Mutating a minibinder against an archease

The target is the protein archease from the TACK group of archaea: MGVIRFLDHPSDVYIEVEADSLEEAYALSGVALYQVMTDVETIEKRESINVEVSGYDLYSLLYNWLEELLYLFDAKGFLGSEVKVDNIGKAGDEFKLKAVVVGEKYDPSKHPSKTGVKAVTYHLMEIEQLDGRCRVRFVLDI

The starting binder has 90 residues: SAEKEAEIARLRALLAKLPRDIAAGRVELVRLRAELAELPAGNEDGFQPDPEGLERKLHRRAIRRTEDDIEMRKQYHARLEVELAEVLAQ

Predicted complex (target, then binder):
């Protein structure tokens, strides 16, 4: 069972995710990004997008993953409501992530404009795997 | 031991690769900054800016992303240097 929590931060958005796997934690991190920007419940599941990213460690993988999801909104107007990370694996010295994001194009009459996200940051980023649970924390620059 | 020697080889390969990756990032940063300077003026503000503003916004984010990647690779390189020194001292 996965959980998203918004933690106290003086000027930015600080997010914590807990899940039963790393893949689920990264998926929930993606949902949390879109939840910051709008009400995820207003996003219909009209189309899906395949996403692949890589990183040299799990932190850069998370950063690149979230930055790609932010790009989908900024460049293509896409908002995701359901995210499935199919696999996080290692190929040589790189980590790879493959996912499917389901949602629809942003419609200002339908989706409230809550918070604009300027960038994903490495600030306070944490990735822990303990006792069969994964905990991820990250800060979004708003 | 064979395990220790494999770890040393892995660390040395990463330490050799990271400066090249950082240098490639610096070249990309120069290119992105030059491209941004040549873009026409546009309003970048708002939840979804107009096409000229959007192109500028995306360039600025690509620049920031490249800057972040360079900085984090420098930090990773420094951590690997410490790790190698510790393994060699064992």
């Amino acid at each position: 069972m996965g959980v998203i929590r918004f933690l106290d931060h003086p000027s930015d958005v600080y997010i914590e995710v807990e899940a039963d796997s790393l893949e689920e934690a990264y998926a929930l991190s993606g949902v949390a990004l879109y939840q910051v920007m709008t009400d995820v419940e207003t996003i219909e599941k009209r189309e899906s997008i395949n996403v692949e990213v890589s990183g040299y460690d799990l932190y850069s993988l998370l950063y690149n993953w979230l930055e790609e999801l932010l790009y989908l909104f900024d460049a293509k107007g896409f908002l995701g409501s359901e995210v499935k990370v199919d696999n996080i694996g290692k190929a040589g010295d790189e980590f790879k992530l493959k996912a499917v994001v389901v949602g629809e194009k942003y419609d200002p009459s339908k989706h409230p404009s809550k918070t604009g996200v300027k960038a994903v940051t490495y600030h306070l980023m944490e990735i822990e795997q303990l006792d069969g649970r994964c905990r991820v924390r990250f800060v979004l620059d708003i | 031991s064979a395990e220790k020697e494999a770890e040393i080889a892995r660390l040395r390969a990463l330490l050799a690769k990271l400066p090249r990756d950082i240098a490639a990032g610096r070249v990309e940063l120069v290119r992105l900054r030059a491209e941004l300077a040549e873009l026409p003026a546009g309003n970048e503000d708002g939840f979804q800016p107009d096409p000229e503003g959007l192109e500028r916004k995306l360039h600025r984010r690509a620049i920031r992303r490249t800057e972040d990647d360079i900085e984090m690779r420098k930090q990773y390189h420094a951590r690997l240097e410490v790790e190698l020194a510790e393994v060699l001292a064992q």

The site spans acidic target residues (D57, E67, D74, D93, D141), exposed tyrosines (Y56, Y63, Y122) and a largely nonpolar patch (M37, F73, Y106). The binder meets it with its second helix, the preceding loop and a little of its first helix.

All structures and outcomes here are computed, not measured. Each mutant is made from, and compared with, the baseline, meaning the best design so far. Residues belong to the binder unless marked as the target's.

Problem: Indicate whether L58→Q/R65→Q raises, lowers or preserves predicted binding.

Solution: It lowers it sharply. In the baseline's second helix, L58 rests against target Y71 and A75, while R65 lies along target Y63 and E67 and hydrogen-bonds to target N64. The mutant cannot be placed reliably. Glutamine removes a hydrophobic surface at one position and a charge at the other, and either could matter.

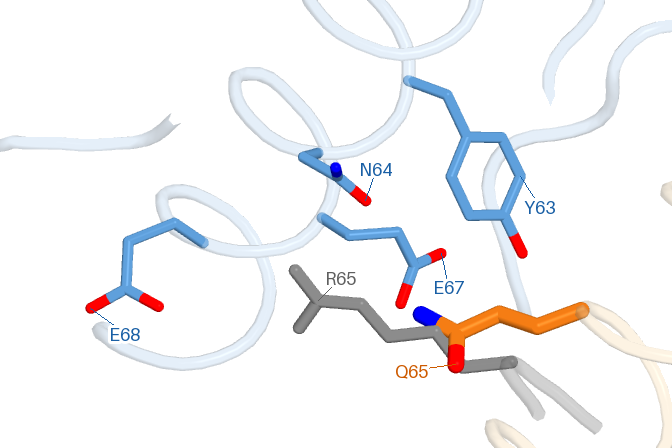
R65→Q beside target Y63, N64, E67 and E68, with the old side chain gray, the new one orange and target residues blue. Here and below, any dashes link polar atoms that lie close in one sampled model; the discussion ignores those that don't recur across predictions.

Problem: Does D50→N/R73→K/Y76→E do anything to predicted binding at all?

Solution: Yes, it weakens it greatly. R73 and Y76 lean on target Y56, whereas loop residue D50 has no lasting contact. No trustworthy pose emerges. Replacing a ring with a negative charge near target D57 is a plausible cause.

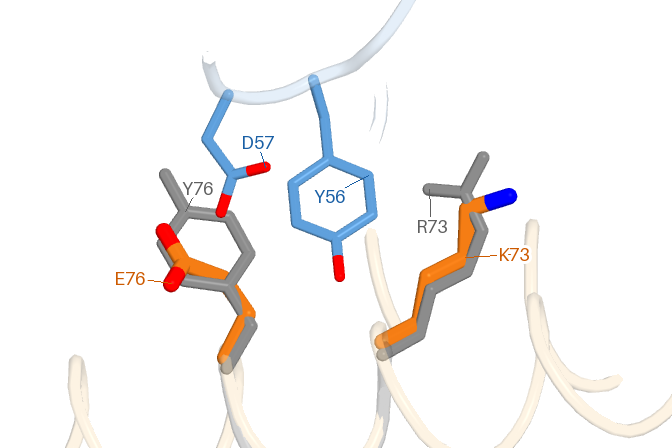
Y76→E/R73→K laid onto the earlier design's pose, with target Y56 and D57.

Problem: How does E52→A/Q75→H alter modelled recognition of the target?

Solution: Recognition improves, and this becomes the baseline. Neither second-helix position touches the target consistently before or after, so contacts do not explain the gain.

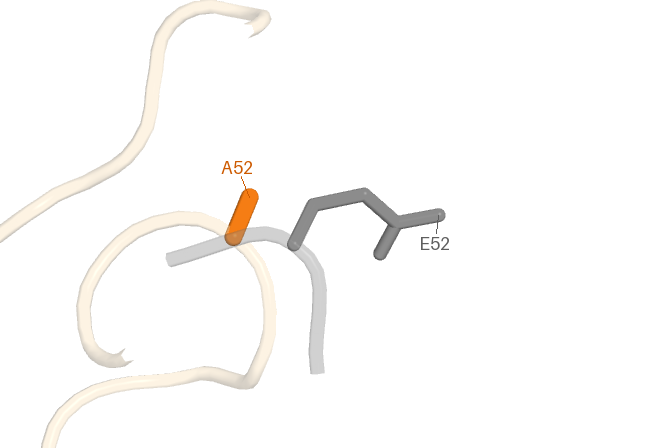
E52→A, with no target residue near enough to draw.

Problem: Assess whether R20→D/R73→K damages predicted binding.

Solution: It doesn't; binding improves, and both mutations are kept. Position 20, in the first helix, stays clear of the target. K73 meets target Y56 as arginine did, and R61 gains a hydrogen bond to the backbone of target K118. Since lysine is tolerated here, the earlier loss with R73→K more likely came from its companions.

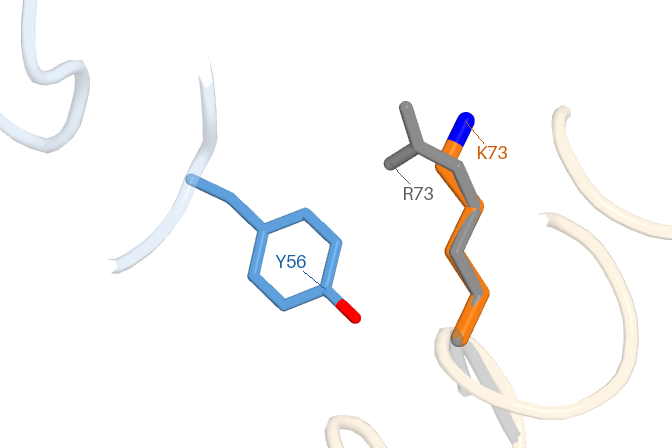
R73→K beside target Y56.

Problem: Determine whether L14→F/M72→E retains, exceeds or falls short of the baseline's predicted binding.

Solution: It falls far short. F14 still touches target D93, but neighbouring R10 loses its salt bridge there. E72 keeps methionine's contact with target Y122 but not the backbone hydrogen bond to target Y56. A carboxylate may sit poorly among these rings.

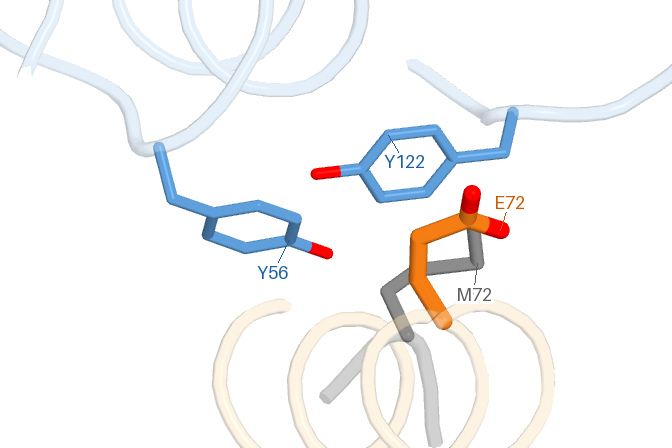
M72→E with target Y56 and Y122.

Problem: Indicate whether L14→F/F47→V/R61→S raises, lowers or preserves predicted binding.

Solution: It lowers it severely. Loop residue F47 spans target M37, F73, Y106, S113 and T115, and the smaller valine no longer reaches target M37 or Y106. R61 forms salt bridges with target E67 and D74, whereas serine only grazes target E67. F14 leaves target D93 as well, so the blame cannot be apportioned.

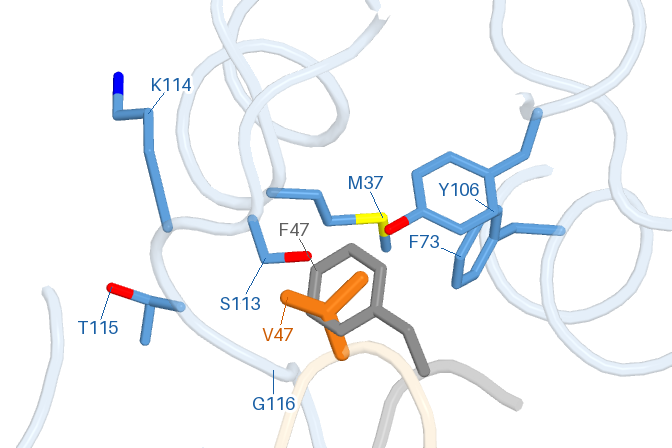
F47→V among target M37, F73, Y106 and S113 to G116.

Problem: Does R10→K/R79→E do anything to predicted binding at all?

Solution: Yes, it weakens it considerably. The arginines form salt bridges with target D93 and D57, respectively, and both are lost. K10 keeps the positive charge but ends up near the like charge of target K90. E79 makes no lasting contact, perhaps repelled by target D57.

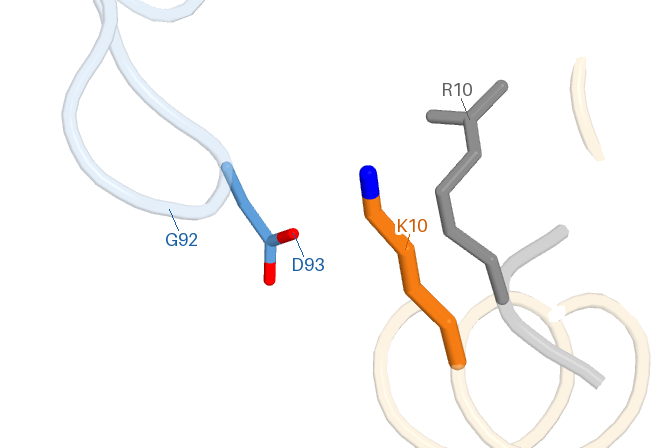
R10→K near target G92 and D93.

Problem: How does L14→A/L54→M alter modelled recognition?

Solution: Recognition worsens. M54, in the second helix, touches target D74 as leucine did. The short A14 loses target D93, and R10 no longer nestles against that residue, suggesting that L14 helps seat the first helix.

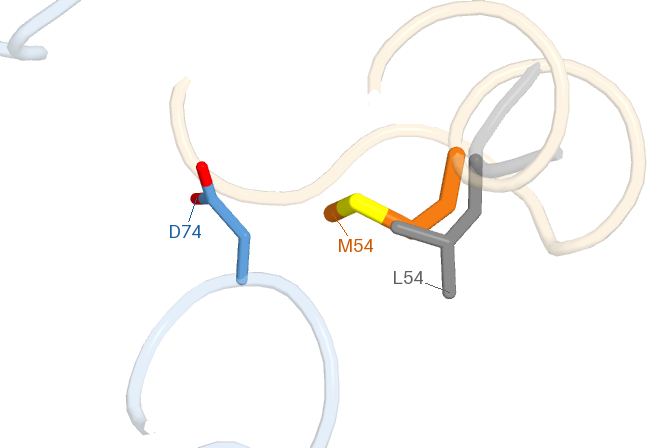
L54→M beside target D74.

Problem: Assess whether R10→L/L54→V/R65→Y damages predicted binding.

Solution: It does; binding suffers badly. L10 only brushes target D93, and V54 scarcely reaches target D74. Y65 keeps contact with target Y63 and hydrogen-bonds to target N64, but cannot reproduce arginine's salt bridge to target E67. The lost charge pairs at 10 and 65 probably contribute.

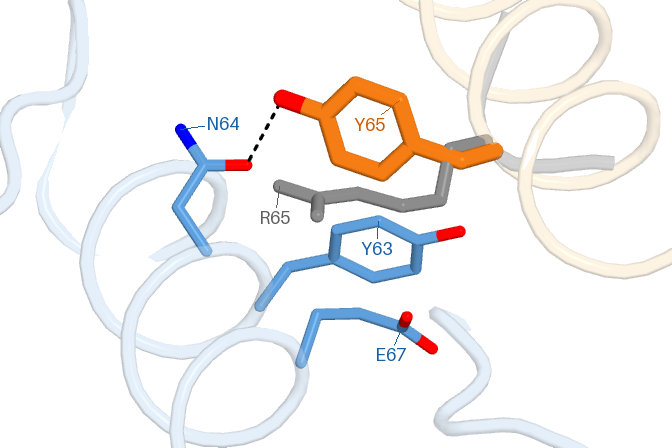
R65→Y with target Y63, N64 and E67.

Problem: Determine whether R61→K/R64→M/K73→A retains, exceeds or falls short of the baseline's predicted binding.

Solution: It falls far short, leaving no dependable pose. In the baseline, R64 touches target A119 and pairs with target D141, which uncharged methionine cannot do. Lysine offers fewer hydrogen-bond donors than R61, and alanine has little to lay against target Y56. Any of these could be responsible.

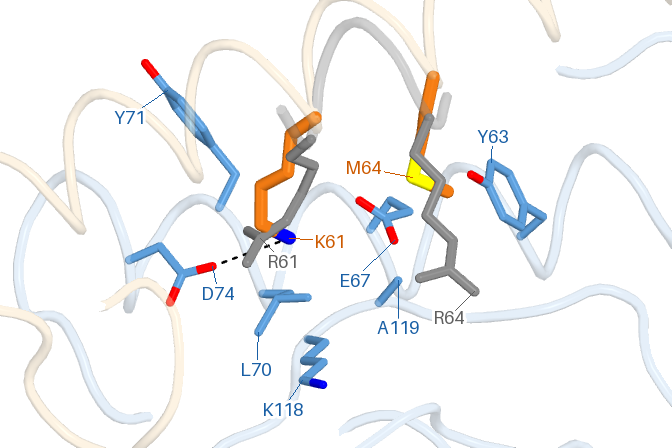
R61→K/R64→M with target Y63, E67, L70, Y71, D74, K118 and A119.

Problem: Indicate whether L58→R/R64→L raises, lowers or preserves predicted binding.

Solution: It lowers it steeply, and the mutant's placement is uncertain. A charge replaces the leucine facing target Y71 and A75, while a hydrocarbon replaces the partner of target D141. The net charge is unchanged, suggesting that where the charge sits matters.

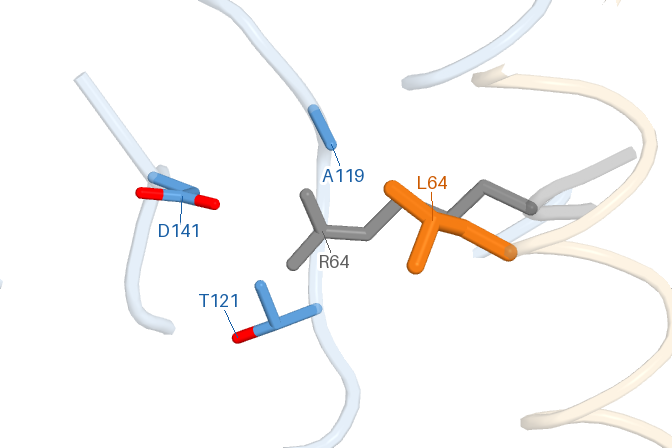
R64→L near target A119, T121 and D141.

Problem: Does L14→Q/R65→K do anything to predicted binding at all?

Solution: Yes, it weakens it greatly. Q14 still meets target D93, but R10 loses its hold there. K65 touches target Y63 and hydrogen-bonds to target N64, yet drops the salt bridge to target E67. Positive charge alone may not replace arginine's reach and flat tip.

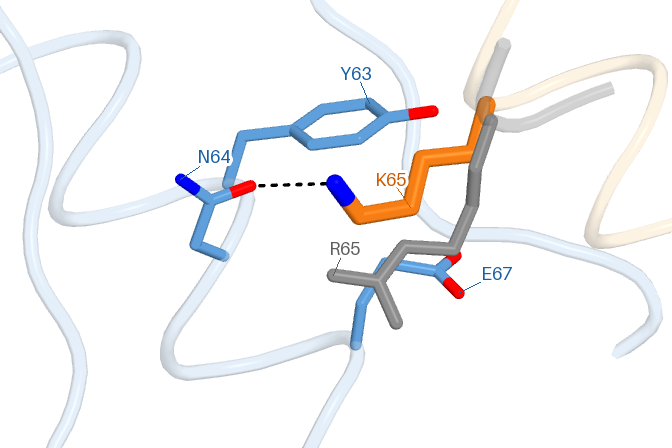
R65→K with target Y63, N64 and E67.

Problem: How does G42→D/R65→H/D68→N alter modelled recognition?

Solution: Recognition worsens. Loop position 42 stays off the target. H65 retains target Y63 but loses target E67. N68 trades aspartate's hydrogen bond to target Y63 for one to the backbone of target Y122. New loop contacts, from P49 to target F73 and Y106, apparently do not compensate.

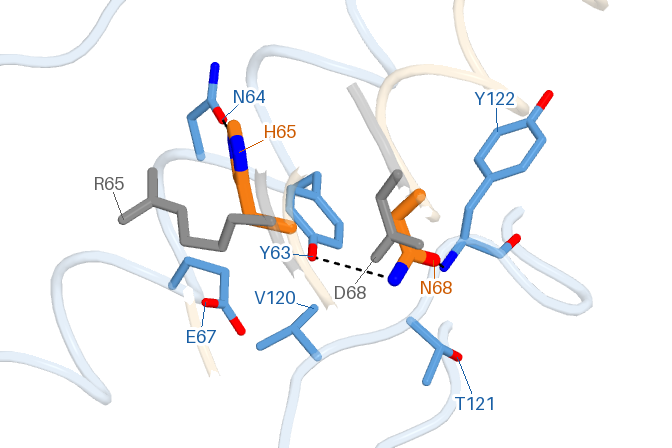
D68→N/R65→H with target Y63, N64, E67 and V120 to Y122.

Problem: Assess whether F47→A/R61→N/Y76→S damages predicted binding.

Solution: It does; binding suffers heavily, and no convincing pose remains. The mutant gives up the ring on the target's nonpolar patch, the charge between target E67 and D74, and the ring against target Y56. Weakening such widely spaced anchors together probably leaves too little grip.

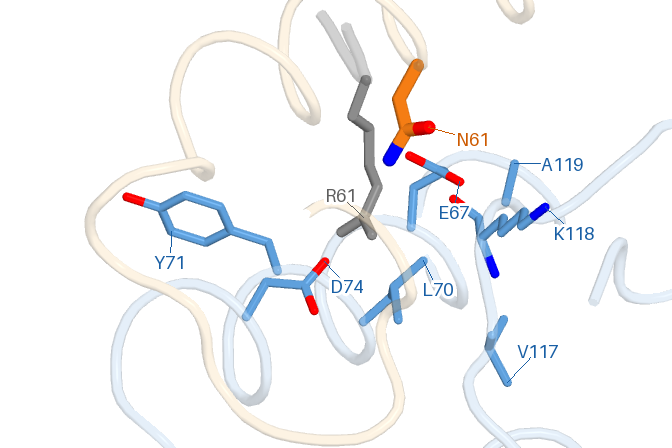
R61→N with target E67, L70, Y71, D74 and V117 to A119.

Problem: Determine whether D68→Q/Y76→W retains, exceeds or falls short of the baseline's predicted binding.

Solution: It falls far short. Q68 still lies against target Y63 and Y122 but loses the hydrogen bond to target Y63, as N68 did. W76 keeps tyrosine's contact with target Y56. The missing bond may matter, though these modest changes hardly explain so large a drop.

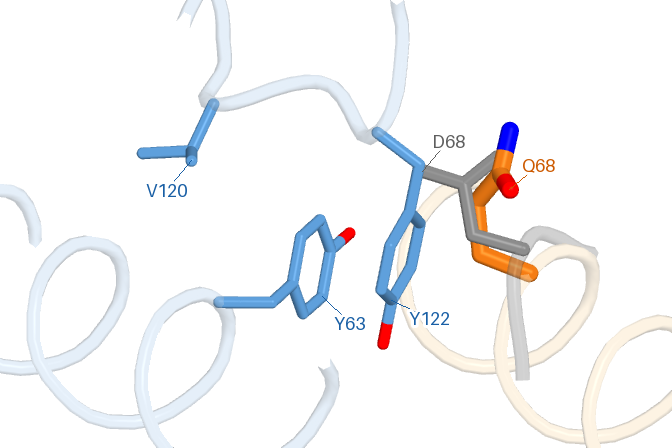
D68→Q with target Y63, V120 and Y122.

Problem: Indicate whether R10→N/L58→V raises, lowers or preserves predicted binding.

Solution: It lowers it markedly. Short, neutral N10 loses the salt bridge to target D93. V58 touches target D74 in place of target Y71 and A75, and R61 loses its bond to the backbone of target K118. Both helices seem less well seated.

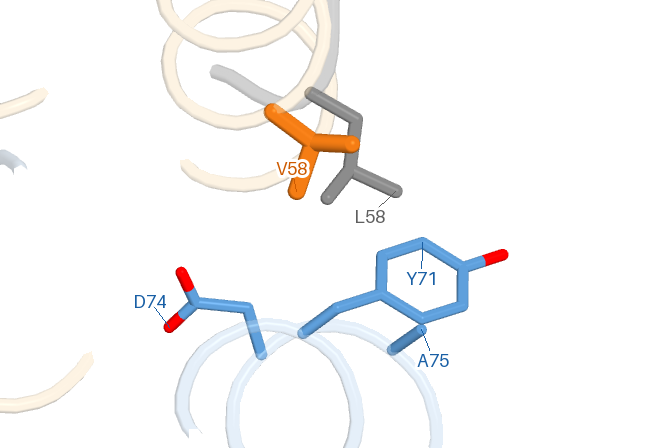
L58→V near target Y71, D74 and A75.

Problem: Does D21→E/L36→F/D50→E do anything to predicted binding at all?

Solution: Yes, it strengthens it greatly, and the mutant becomes the baseline. Positions 21 and 36 in the first helix and 50 in the loop make no lasting target contact before or after. Elsewhere, Q48 gains target F73 and D68 bonds to the backbone of target Y122, while R61 loses its salt bridge to target E67. The effect may be indirect, through the binder's own shape, and no single mutation can be credited.

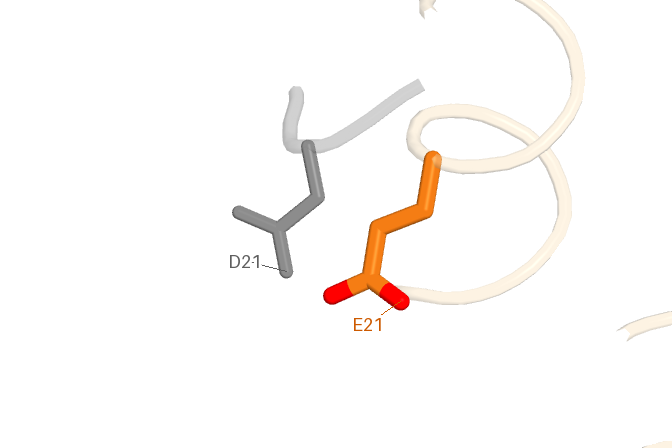
D21→E, with no target residue near enough to draw.

This last mutant is the best overall, with a confidently modelled interface and far better predicted binding than the start. It carries R20→D/D21→E/L36→F/D50→E/E52→A/R73→K/Q75→H, and its sequence is: SAEKEAEIARLRALLAKLPDEIAAGRVELVRLRAEFAELPAGNEDGFQPEPAGLERKLHRRAIRRTEDDIEMKKHYHARLEVELAEVLAQ

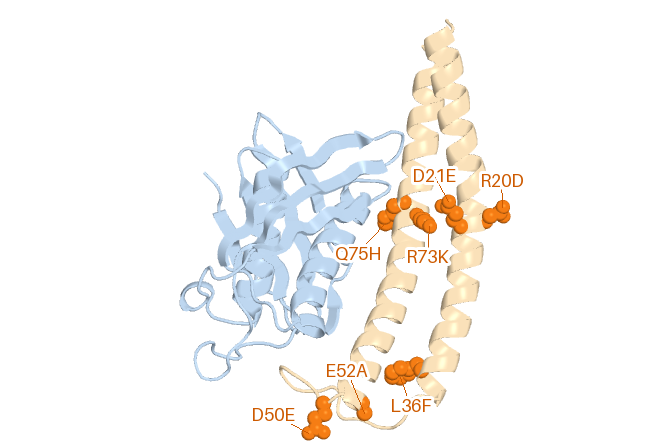
The final complex, with the target pale blue, the binder pale orange and side chains that differ from the start as orange spheres.

Every mutant combines mutations, so preferences at single positions are inferences. The predictions favor arginines facing the target's acids: R10 at D93, R61 at D74, R64 at D141, R65 at E67 and R79 at D57. R61 also bonds to the backbone of target V117 and K118.

They favor a large ring at 47 for the patch around target M37, F73 and Y106, and leucines at 14 and 58. Among the target's tyrosines, they favor aspartate at 68 to hydrogen-bond with Y63, methionine at 72 against Y59, Y63 and Y122, and lysine at 73 and tyrosine at 76 against Y56. In the final model, H75 also hydrogen-bonds to target Y122.

The predictions argue against shrinking these anchors, putting acids at 72, 76 or 79, or assuming that lysine can stand in for a salt-bridging arginine. The predicted gains come from mutants that leave the anchors essentially intact and mostly change residues with no direct target contact.